The target was the dual-action ribosomal maturation protein DarP from Methylococcales.

Target sequence: MKDLEAADVNRPSRSQLKREDQALFVMAKKLVELSLVSLVTLKLSDQLMEAVKMASAMPANKGARKRQLKYIAGILRTLEMDVIQERLDLLNNKSAHSARELHKVEHWRARLLSEDKTALTELLDTYPEADIQYLRQLVRGAKKEMALDKPAKSARLLFRQLKGLFDETDQLS

Starting minibinder sequence: SSEEKVEEAEDLYDEIVFGMEQLEKNPDKLRAYIDKEKKDVREMIKESKHPEQKAIYEETLEILKTVKRLLNQ

This is the structural model for those sequences.
């Protein structure tokens, strides 16, 4: 039969092509749903970034959006998708765990740098192992930096100190 | 130590990316945040004597630049 595609052992099967197309379309949808900041951390090409931004601006569940998603999937087919998928997996894992942890760190830092004079005492009640002398030094330094519009050296050290404190305590649970 | 220098830069990367994400719905505040952080990160690059630490700061700076550029489109 002349119409049979016999013996092209180098070609993917129709089932493989369909699964690949579905995976690329799913990745395109995930990219379009990401925040701008998250997209930038993925280090996408300018072509892919522009295509994703265009789809993000389109109304959901419209034919134009679906066509743009297929265009994005086409771009993804020509790229090293493994690298993008790995970064996307890391980003998703970070969103599930790190967002809560970083929100907690920033919440406490903001309280410590506010007019809330009870914040440090409450922190020490919750985390008795905290270095109160160093924390007081960092809080004072950070408030001075803010008042003088200087680089936030102490505020960044405070972030790191809190992050380390919570990481150690959370590891024990 | 070298490990502590790298960790310091990784913590800054996390802080800055998270800070931008918190401001994403407020473009004017996000632009102001990016401008301030770019200035601070540039100073950290100049002061760093550790090549791997400096590389992470430079990556952070590039992310800040890229987000700002895309906000202005």
């Amino acid at each position: 039969m002349k119409d049979l595609e016999a013996a092209d052992v180098n070609r993917p099967s129709r089932s493989q092509l369909k699964r690949e197309d579905q995976a690329l379309f799913v990745m395109a949808k995930k990219l379009v749903e990401l925040s701008l900041v998250s997209l930038v951390t993925l280090k996408l090409s300018d072509q892919l970034m522009e295509a994703v931004k265009m789809a993000s601006a389109m109304p959901a569940n419209k034919g134009a959006r679906k066509r743009q998603l297929k265009y994005i999937a086409g771009i993804l087919r020509t790229l090293e998708m493994d690298v993008i998928q790995e970064r996307l997996d890391l980003l998703n894992n970070k969103s599930a765990h790190s967002a809560r942890e970083l929100h907690k760190v920033e919440h406490w830092r903001a309280r410590l740098l506010s007019e809330d004079k009870t914040a440090l005492t409450e922190l020490l009640d919750t985390y008795p192992e905290a270095d109160i002398q160093y924390l007081r030094q960092l809080v004072r330094g950070a408030k001075k930096e803010m008042a003088l519009d200087k680089p936030a050296k102490s505020a960044r050290l405070l972030f790191r100190q809190l992050k380390g404190l919570f990481d150690e305590t959370d590891q024990l649970s | 130590s070298s490990e502590e220098k790298v960790e310091e830069a990784e913590d800054l990367y996390d802080e800055i990316v998270f800070g931008m994400e918190q401001l994403e719905k407020n473009p004017d505040k996000l632009r102001a945040y990016i401008d301030k952080e770019k200035k601070d990160v540039r100073e950290m690059i100049k002061e760093s004597k550790h090549p791997e630490q400096k590389a992470i700061y430079e990556e952070t700076l590039e992310i800040l630049k890229t987000v700002k550029r895309l906000l202005n489109q």

All structures and binding effects described here were computed, not observed in experiments.

The first variant combined E7K and E37Q. Binder E7, in helix 1, had grazed target R160, and E37, in helix 2, had formed a salt bridge with target R156. The result was predicted to be a better binder than the starting design and became the parent sequence. Q37 held R156 through a hydrogen bond, while K7 sat near the like-charged target K163. Neither contact is an obvious gain, but a new salt bridge from binder D14 to K163 may have helped.

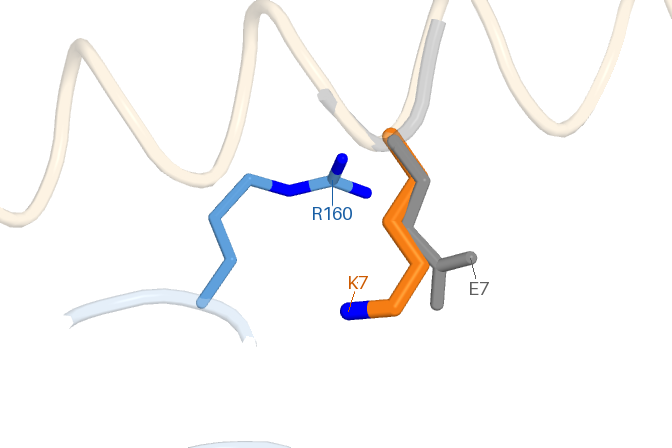
E7K near target R160, with the old side chain in gray, the new one in orange and target residues in blue. In every panel, a dashed line is a polar contact in that particular model; only those that persist from model to model count as bonds in the text.

L12V and L70Q came next. Binder L12 had rested against target R156, and L70, in helix 3, against target L36, M49 and K53, with a backbone hydrogen bond to K53. Incorporating the pair boosted predicted affinity, and this variant became the parent sequence. Q70 kept the L36 contact and hydrogen-bonded to K53. V12 only brushed R156, which gained a salt bridge with binder E15, so the smaller side chain may have made room for that pairing.

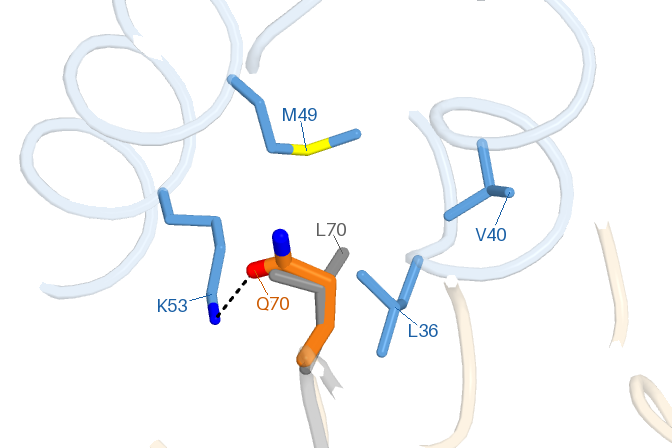
L70Q with target L36, V40, M49 and K53.

E21Q and T66E changed helices 1 and 3. Binder E21 had touched target V37 and hydrogen-bonded to S38, while T66 had lain against target V40. Grafting both onto the parent sequence left its modelled grip about the same, and they were not kept. Q21 reproduced the glutamate's contacts, suggesting that these did not require a charge. E66 still touched V40, and its closeness to the acidic target D46 carried no evident net cost.

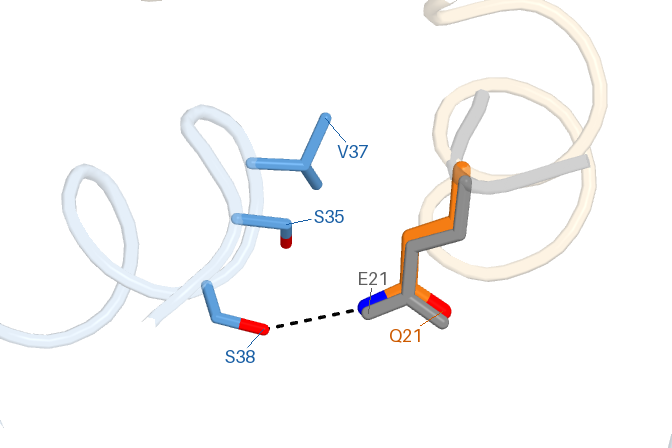
E21Q with target S35, V37 and S38.

M20Y was paired with E59R. Binder M20 had contacted target V37, and E59, in helix 3, had lain along target K43 in a salt bridge. This variant performed far worse than the parent sequence in the prediction and was dropped. Y20 still met V37, but R59 found no stable partner, and binder E24 lost its hydrogen bond to the backbone of target L36. A positive charge facing K43, a bulky ring beside V37, or both could have been responsible.

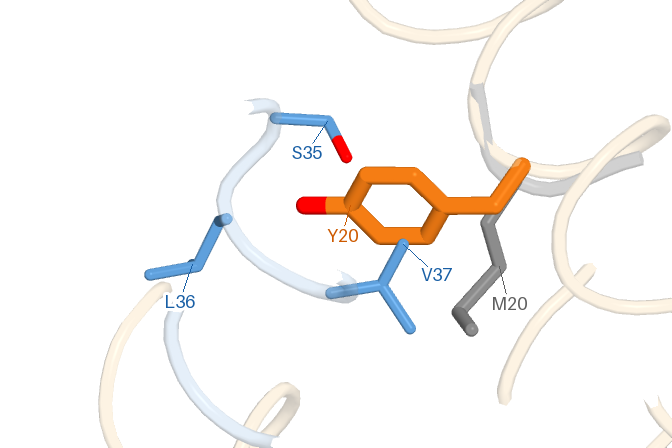
M20Y with target S35, L36 and V37.

E15D was tried together with E21Q. Binder E15 had formed salt bridges with target R109 and R156 and touched F159, while E21 had contacted target V37 and S38. According to the prediction, the variant bound worse than the parent sequence, which was retained. Q21 again preserved its contacts, making E15D the likelier cause. The shorter aspartate kept R109 and F159 but no longer reached R156, and it lay close to the negative charge of target E106.

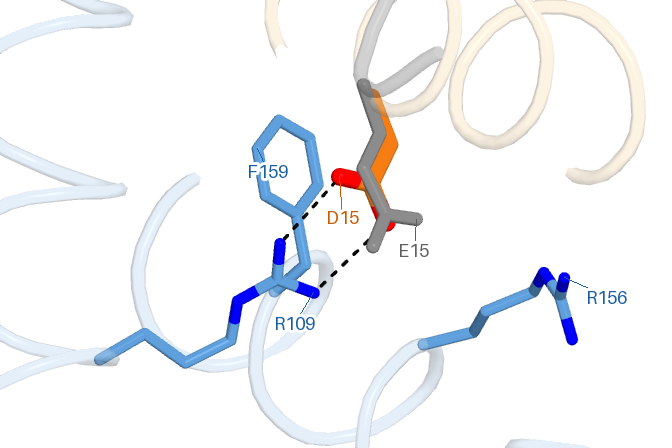
E15D with target R109, R156 and F159.

F18E and Q37F removed one phenylalanine and introduced another. Binder F18 had nestled against target L102, H103 and E106, and Q37 had hydrogen-bonded to target R156. This was likely a far poorer binder than the parent sequence, by the prediction, and was discarded. Neither new residue made a lasting contact, and the binder shifted position, with its E8 and D11 losing their packing against target R160. Replacing a nonpolar ring with an acid near E106 may have removed an anchor, although Q37F could also have contributed.

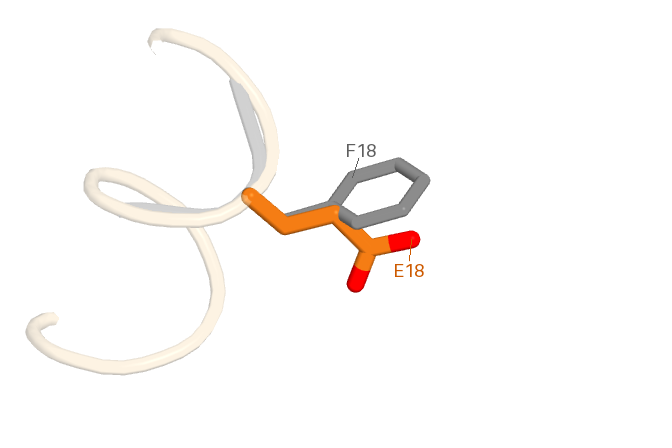
F18E, with the old binder laid onto the new pose and no target residue close enough to be drawn.

In the I34A and E59N variant, binder I34 of helix 2 had had no regular target contact, whereas E59 had paired with target K43. Incorporating these substitutions did not appreciably alter predicted affinity, so the parent sequence stayed. A34 remained clear of the target, and N59 hydrogen-bonded to K43. A neutral polar group apparently could stand in for the salt bridge.

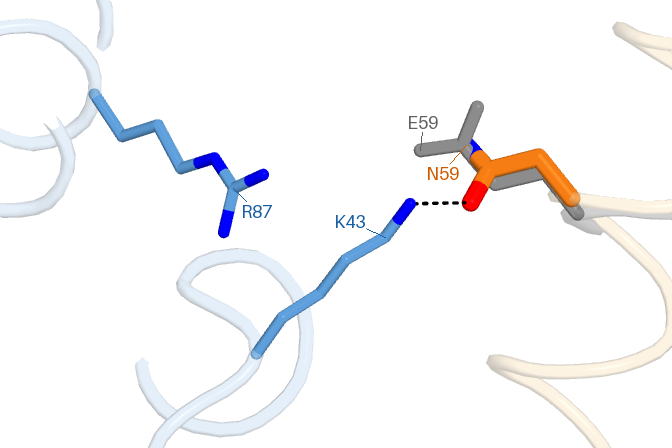
E59N with target K43 and R87.

V17I and L71F enlarged nonpolar side chains. Binder V17 had only skimmed target V37 and T41, and L71, in helix 3, had skimmed target L36. Adding them left the computed grip essentially unchanged, and neither was adopted. I17 settled against V37 and F71 against L36, so extra nonpolar contact seemed to be tolerated here without being rewarded.

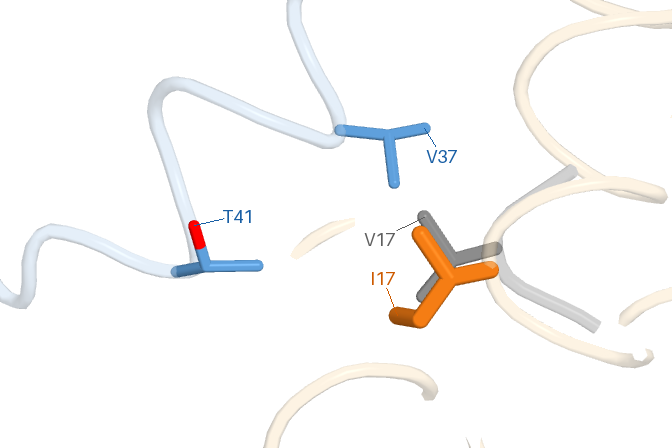
V17I with target V37 and T41.

E24G and D40N each removed an acid. Binder E24 had lain against target S35 and L36, hydrogen-bonding to the L36 backbone. Binder D40, in helix 2, had touched target P151, hydrogen-bonded to the A152 backbone and formed a salt bridge with R156. The variant was predicted to perform worse than the parent sequence and was set aside. G24 had no side chain to offer, N40 only grazed its former partners, and binder K36 lost its hydrogen bond to the target K150 backbone. Losses at either site could explain the decline.

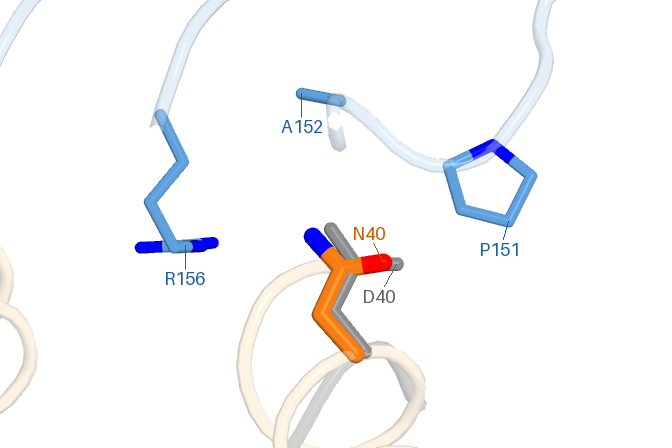
D40N with target P151, A152 and R156.

I16V was combined with V17I. Binder I16 had made slight contact with target R156, as had V17 with target V37 and T41. According to the prediction, this variant bound no differently from the parent sequence, which remained in place. V16 still brushed R156, and I17 again leaned on V37. Both positions appeared to be peripheral enough to accept the gain or loss of a methyl group.

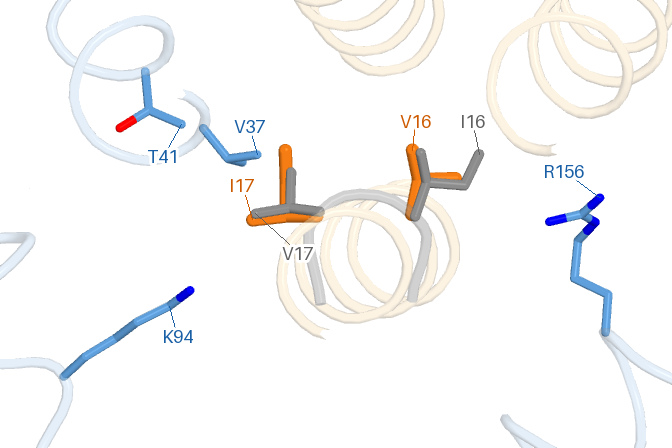
V17I and I16V with target V37, T41, K94 and R156.

E8Q and D11R altered neighboring turns of helix 1. Binder E8 and D11 had both lain against target R160, and D11 had formed salt bridges with R160 and K163. The prediction made this a far poorer binder than the parent sequence, and it was not kept. Q8 lost contact, R11 scarcely reached K163, and the salt bridge from binder D14 to K163 disappeared too. Removing acids and presenting an arginine to this positive patch probably turned attraction into repulsion.

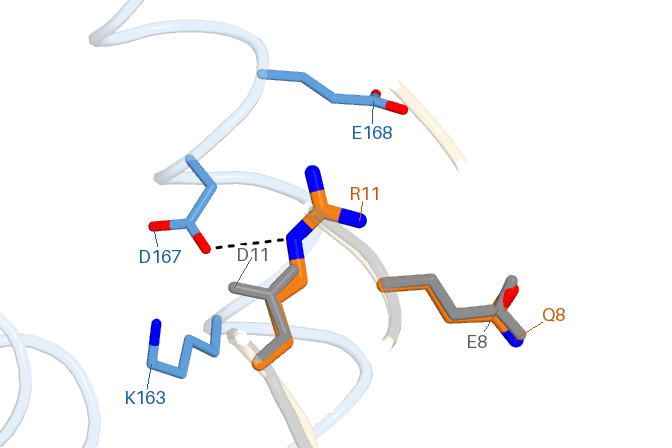
D11R and E8Q with target K163, D167 and E168, the old binder laid onto the new pose.

Y13L and Q70A both shrank side chains. Binder Y13 had lightly touched target T41, while Q70 had contacted target L36 and hydrogen-bonded to K53. Incorporating them sharply reduced predicted affinity, and the parent sequence was retained. L13 left the interface, but A70 still touched L36 and K53 and bonded to K53 through its backbone. These modest contact changes did not explain so large a drop.

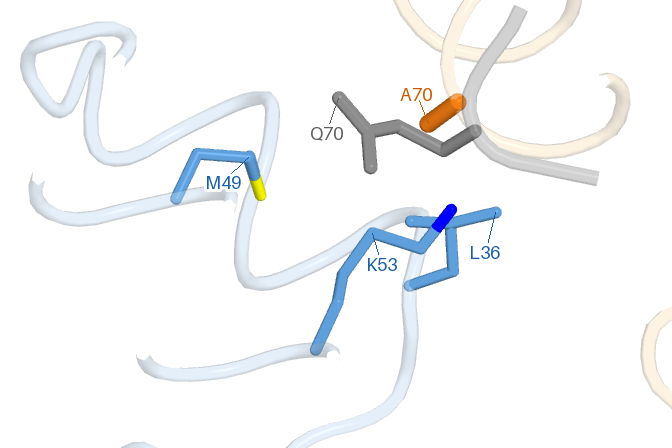
Q70A with target L36, M49 and K53.

D14F and R69Q each replaced a charged residue. Binder D14 had formed salt bridges with target K94 and K163, and R69, in helix 3, with target D46. Grafting the pair onto the parent sequence greatly loosened its modelled grip, so both were dropped. F14 rested on target L102, and Q69 had no consistent partner. The new hydrophobic contact apparently could not make up for the lost charge pairs.

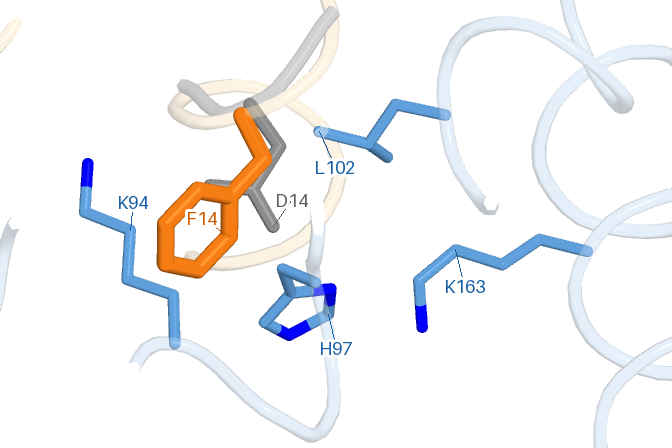
D14F with target K94, H97, L102 and K163.

D11N was paired with E21I. Binder D11 had been salt-bridged to target R160 and K163, and E21 had touched target V37 and hydrogen-bonded to S38. The variant's predicted performance was far below that of the parent sequence, which stayed. N11 made only glancing contact, and I21 kept V37 but could not bond to S38. Binder K36 and D40 also lost their hold on the target's K150–A152 loop. Asparagine is close to aspartate in shape, suggesting that charge mattered at position 11, though E21I may have shared the cost.

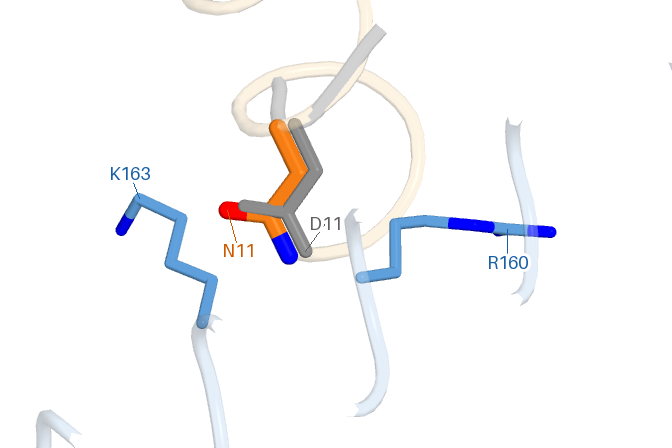
D11N with target R160 and K163.

M20W and Q73W introduced tryptophans. Binder M20 had contacted target V37, and the C-terminal Q73 had hydrogen-bonded to target K53. According to the prediction, the variant bound far worse than the parent sequence, and it was discarded. W73 made no lasting contact. W20 spread across target L36, V37 and V40, while binder V67 lost V37 and V40 and Q70 lost L36. The large ring may have crowded helix 3 off this hydrophobic patch.

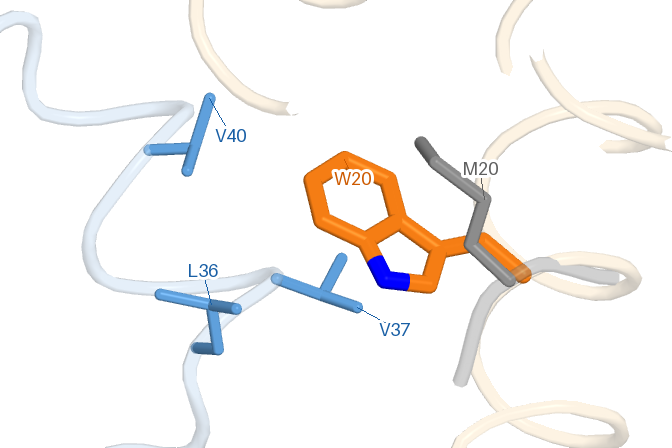
M20W with target L36, V37 and V40.

D14N and E15I neutralized adjacent acids. Binder D14 had paired with target K94 and K163, and E15 with target R109 and R156 while touching F159. The result was predicted to be a far poorer binder than the parent sequence and was not carried forward. N14 managed only a hydrogen bond to K94, I15 kept only F159, and binder D11 lost its salt bridge to K163. Helix 1 had probably given up too much of its attraction to this basic surface.

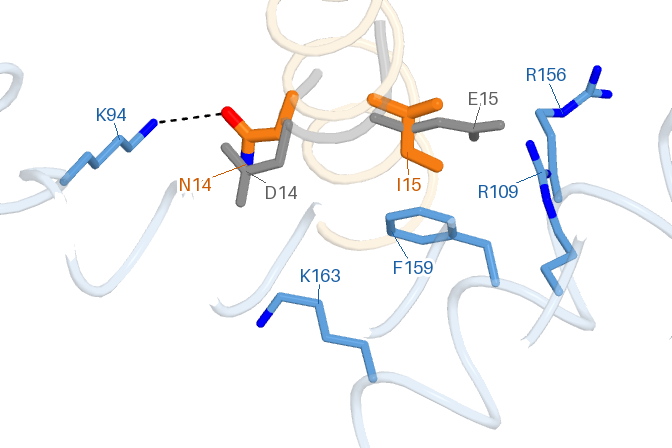
E15I and D14N with target K94, R109, R156, F159 and K163.

E8D was tried with E15Y. Binder E8 had lain against target R160, and E15 had contacted target R109, R156 and F159. Incorporating both reduced predicted affinity, leaving the parent sequence in place. D8 gained a salt bridge with R160, but Y15 lay against R156 and F159 with no charge to pair with the arginines. Binder D14 also lost its salt bridge to target K163, and Q37 its hydrogen bond to R156. These losses seemed to outweigh the gain.

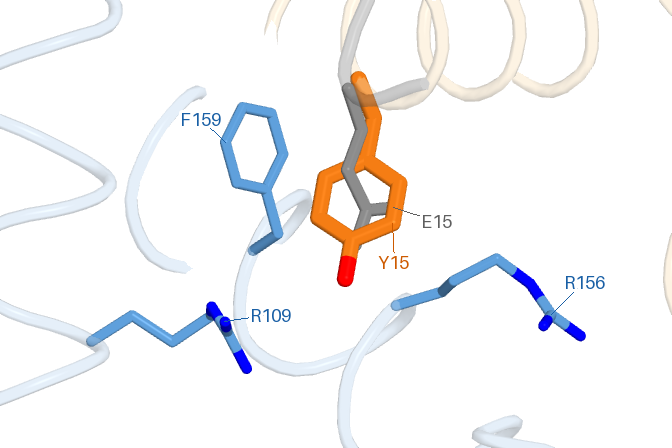
E15Y with target R109, R156 and F159.

F18Y and Q22Y placed tyrosines a turn apart in helix 1. Binder F18 had rested on target L102, H103 and E106, and Q22 had grazed H103. Grafting them onto the parent sequence loosened its computed grip, and they were not kept. Y18 touched target A99, L102 and H103, while Y22 took over E106 and reached A110. The added hydroxyl or the second ring may have disturbed the fit, but the contacts gave no clear explanation.

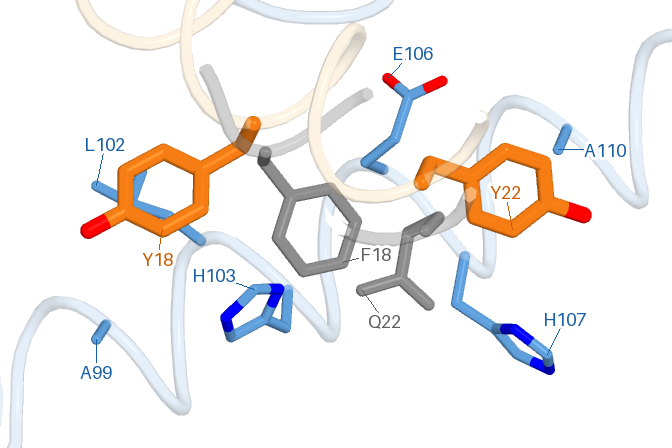
F18Y and Q22Y with target A99, L102, H103, E106, H107 and A110.

The best design overall came from the second variant and carried E7K, L12V, E37Q and L70Q. It was predicted to bind better than the starting design, with a confidently modelled interface.

Final sequence: SSEEKVKEAEDVYDEIVFGMEQLEKNPDKLRAYIDKQKKDVREMIKESKHPEQKAIYEETLEILKTVKRQLNQ

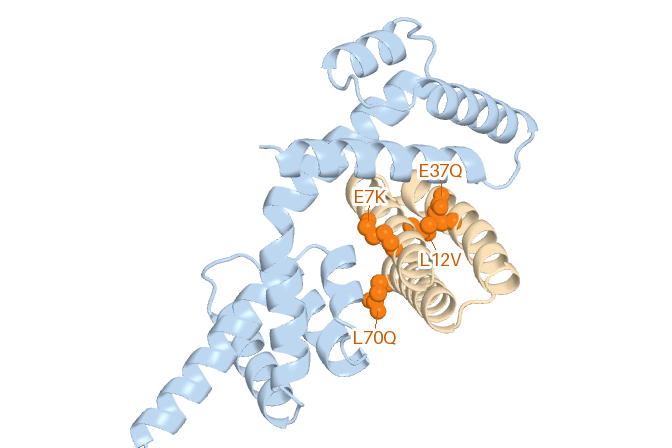
The whole final complex, with the target in pale blue, the binder in pale orange and side chains that differ from the start as orange spheres.

Because substitutions came in pairs, the lessons for single positions remain inferences. Above all, the predictions favored acids on binder helix 1 facing the target's basic residues: D11 for R160 and K163, D14 for K94 and K163, and the longer E15 for both R109 and R156. They also favored phenylalanine at binder position 18 against target L102 and H103, and keeping binder D40 beside target R156. On the target's L36, V37 and V40 patch, they favored moderately sized nonpolar residues such as binder M20, I63 and V67. The best design bordered these with polar groups: binder E21 and E24 toward target S38 and the L36 backbone, R69 toward D46, and Q70 and Q73 toward K53.

Neutral amides were tolerated at binder positions 21, 37 and 59, while extra nonpolar bulk at 17 and 71 brought no predicted gain. The predictions disfavored variants that removed the charge at 11, 14 or 15, shortened E15, replaced F18, put an aromatic ring at 20, or placed arginine at 11 or 59 opposite the target's lysines.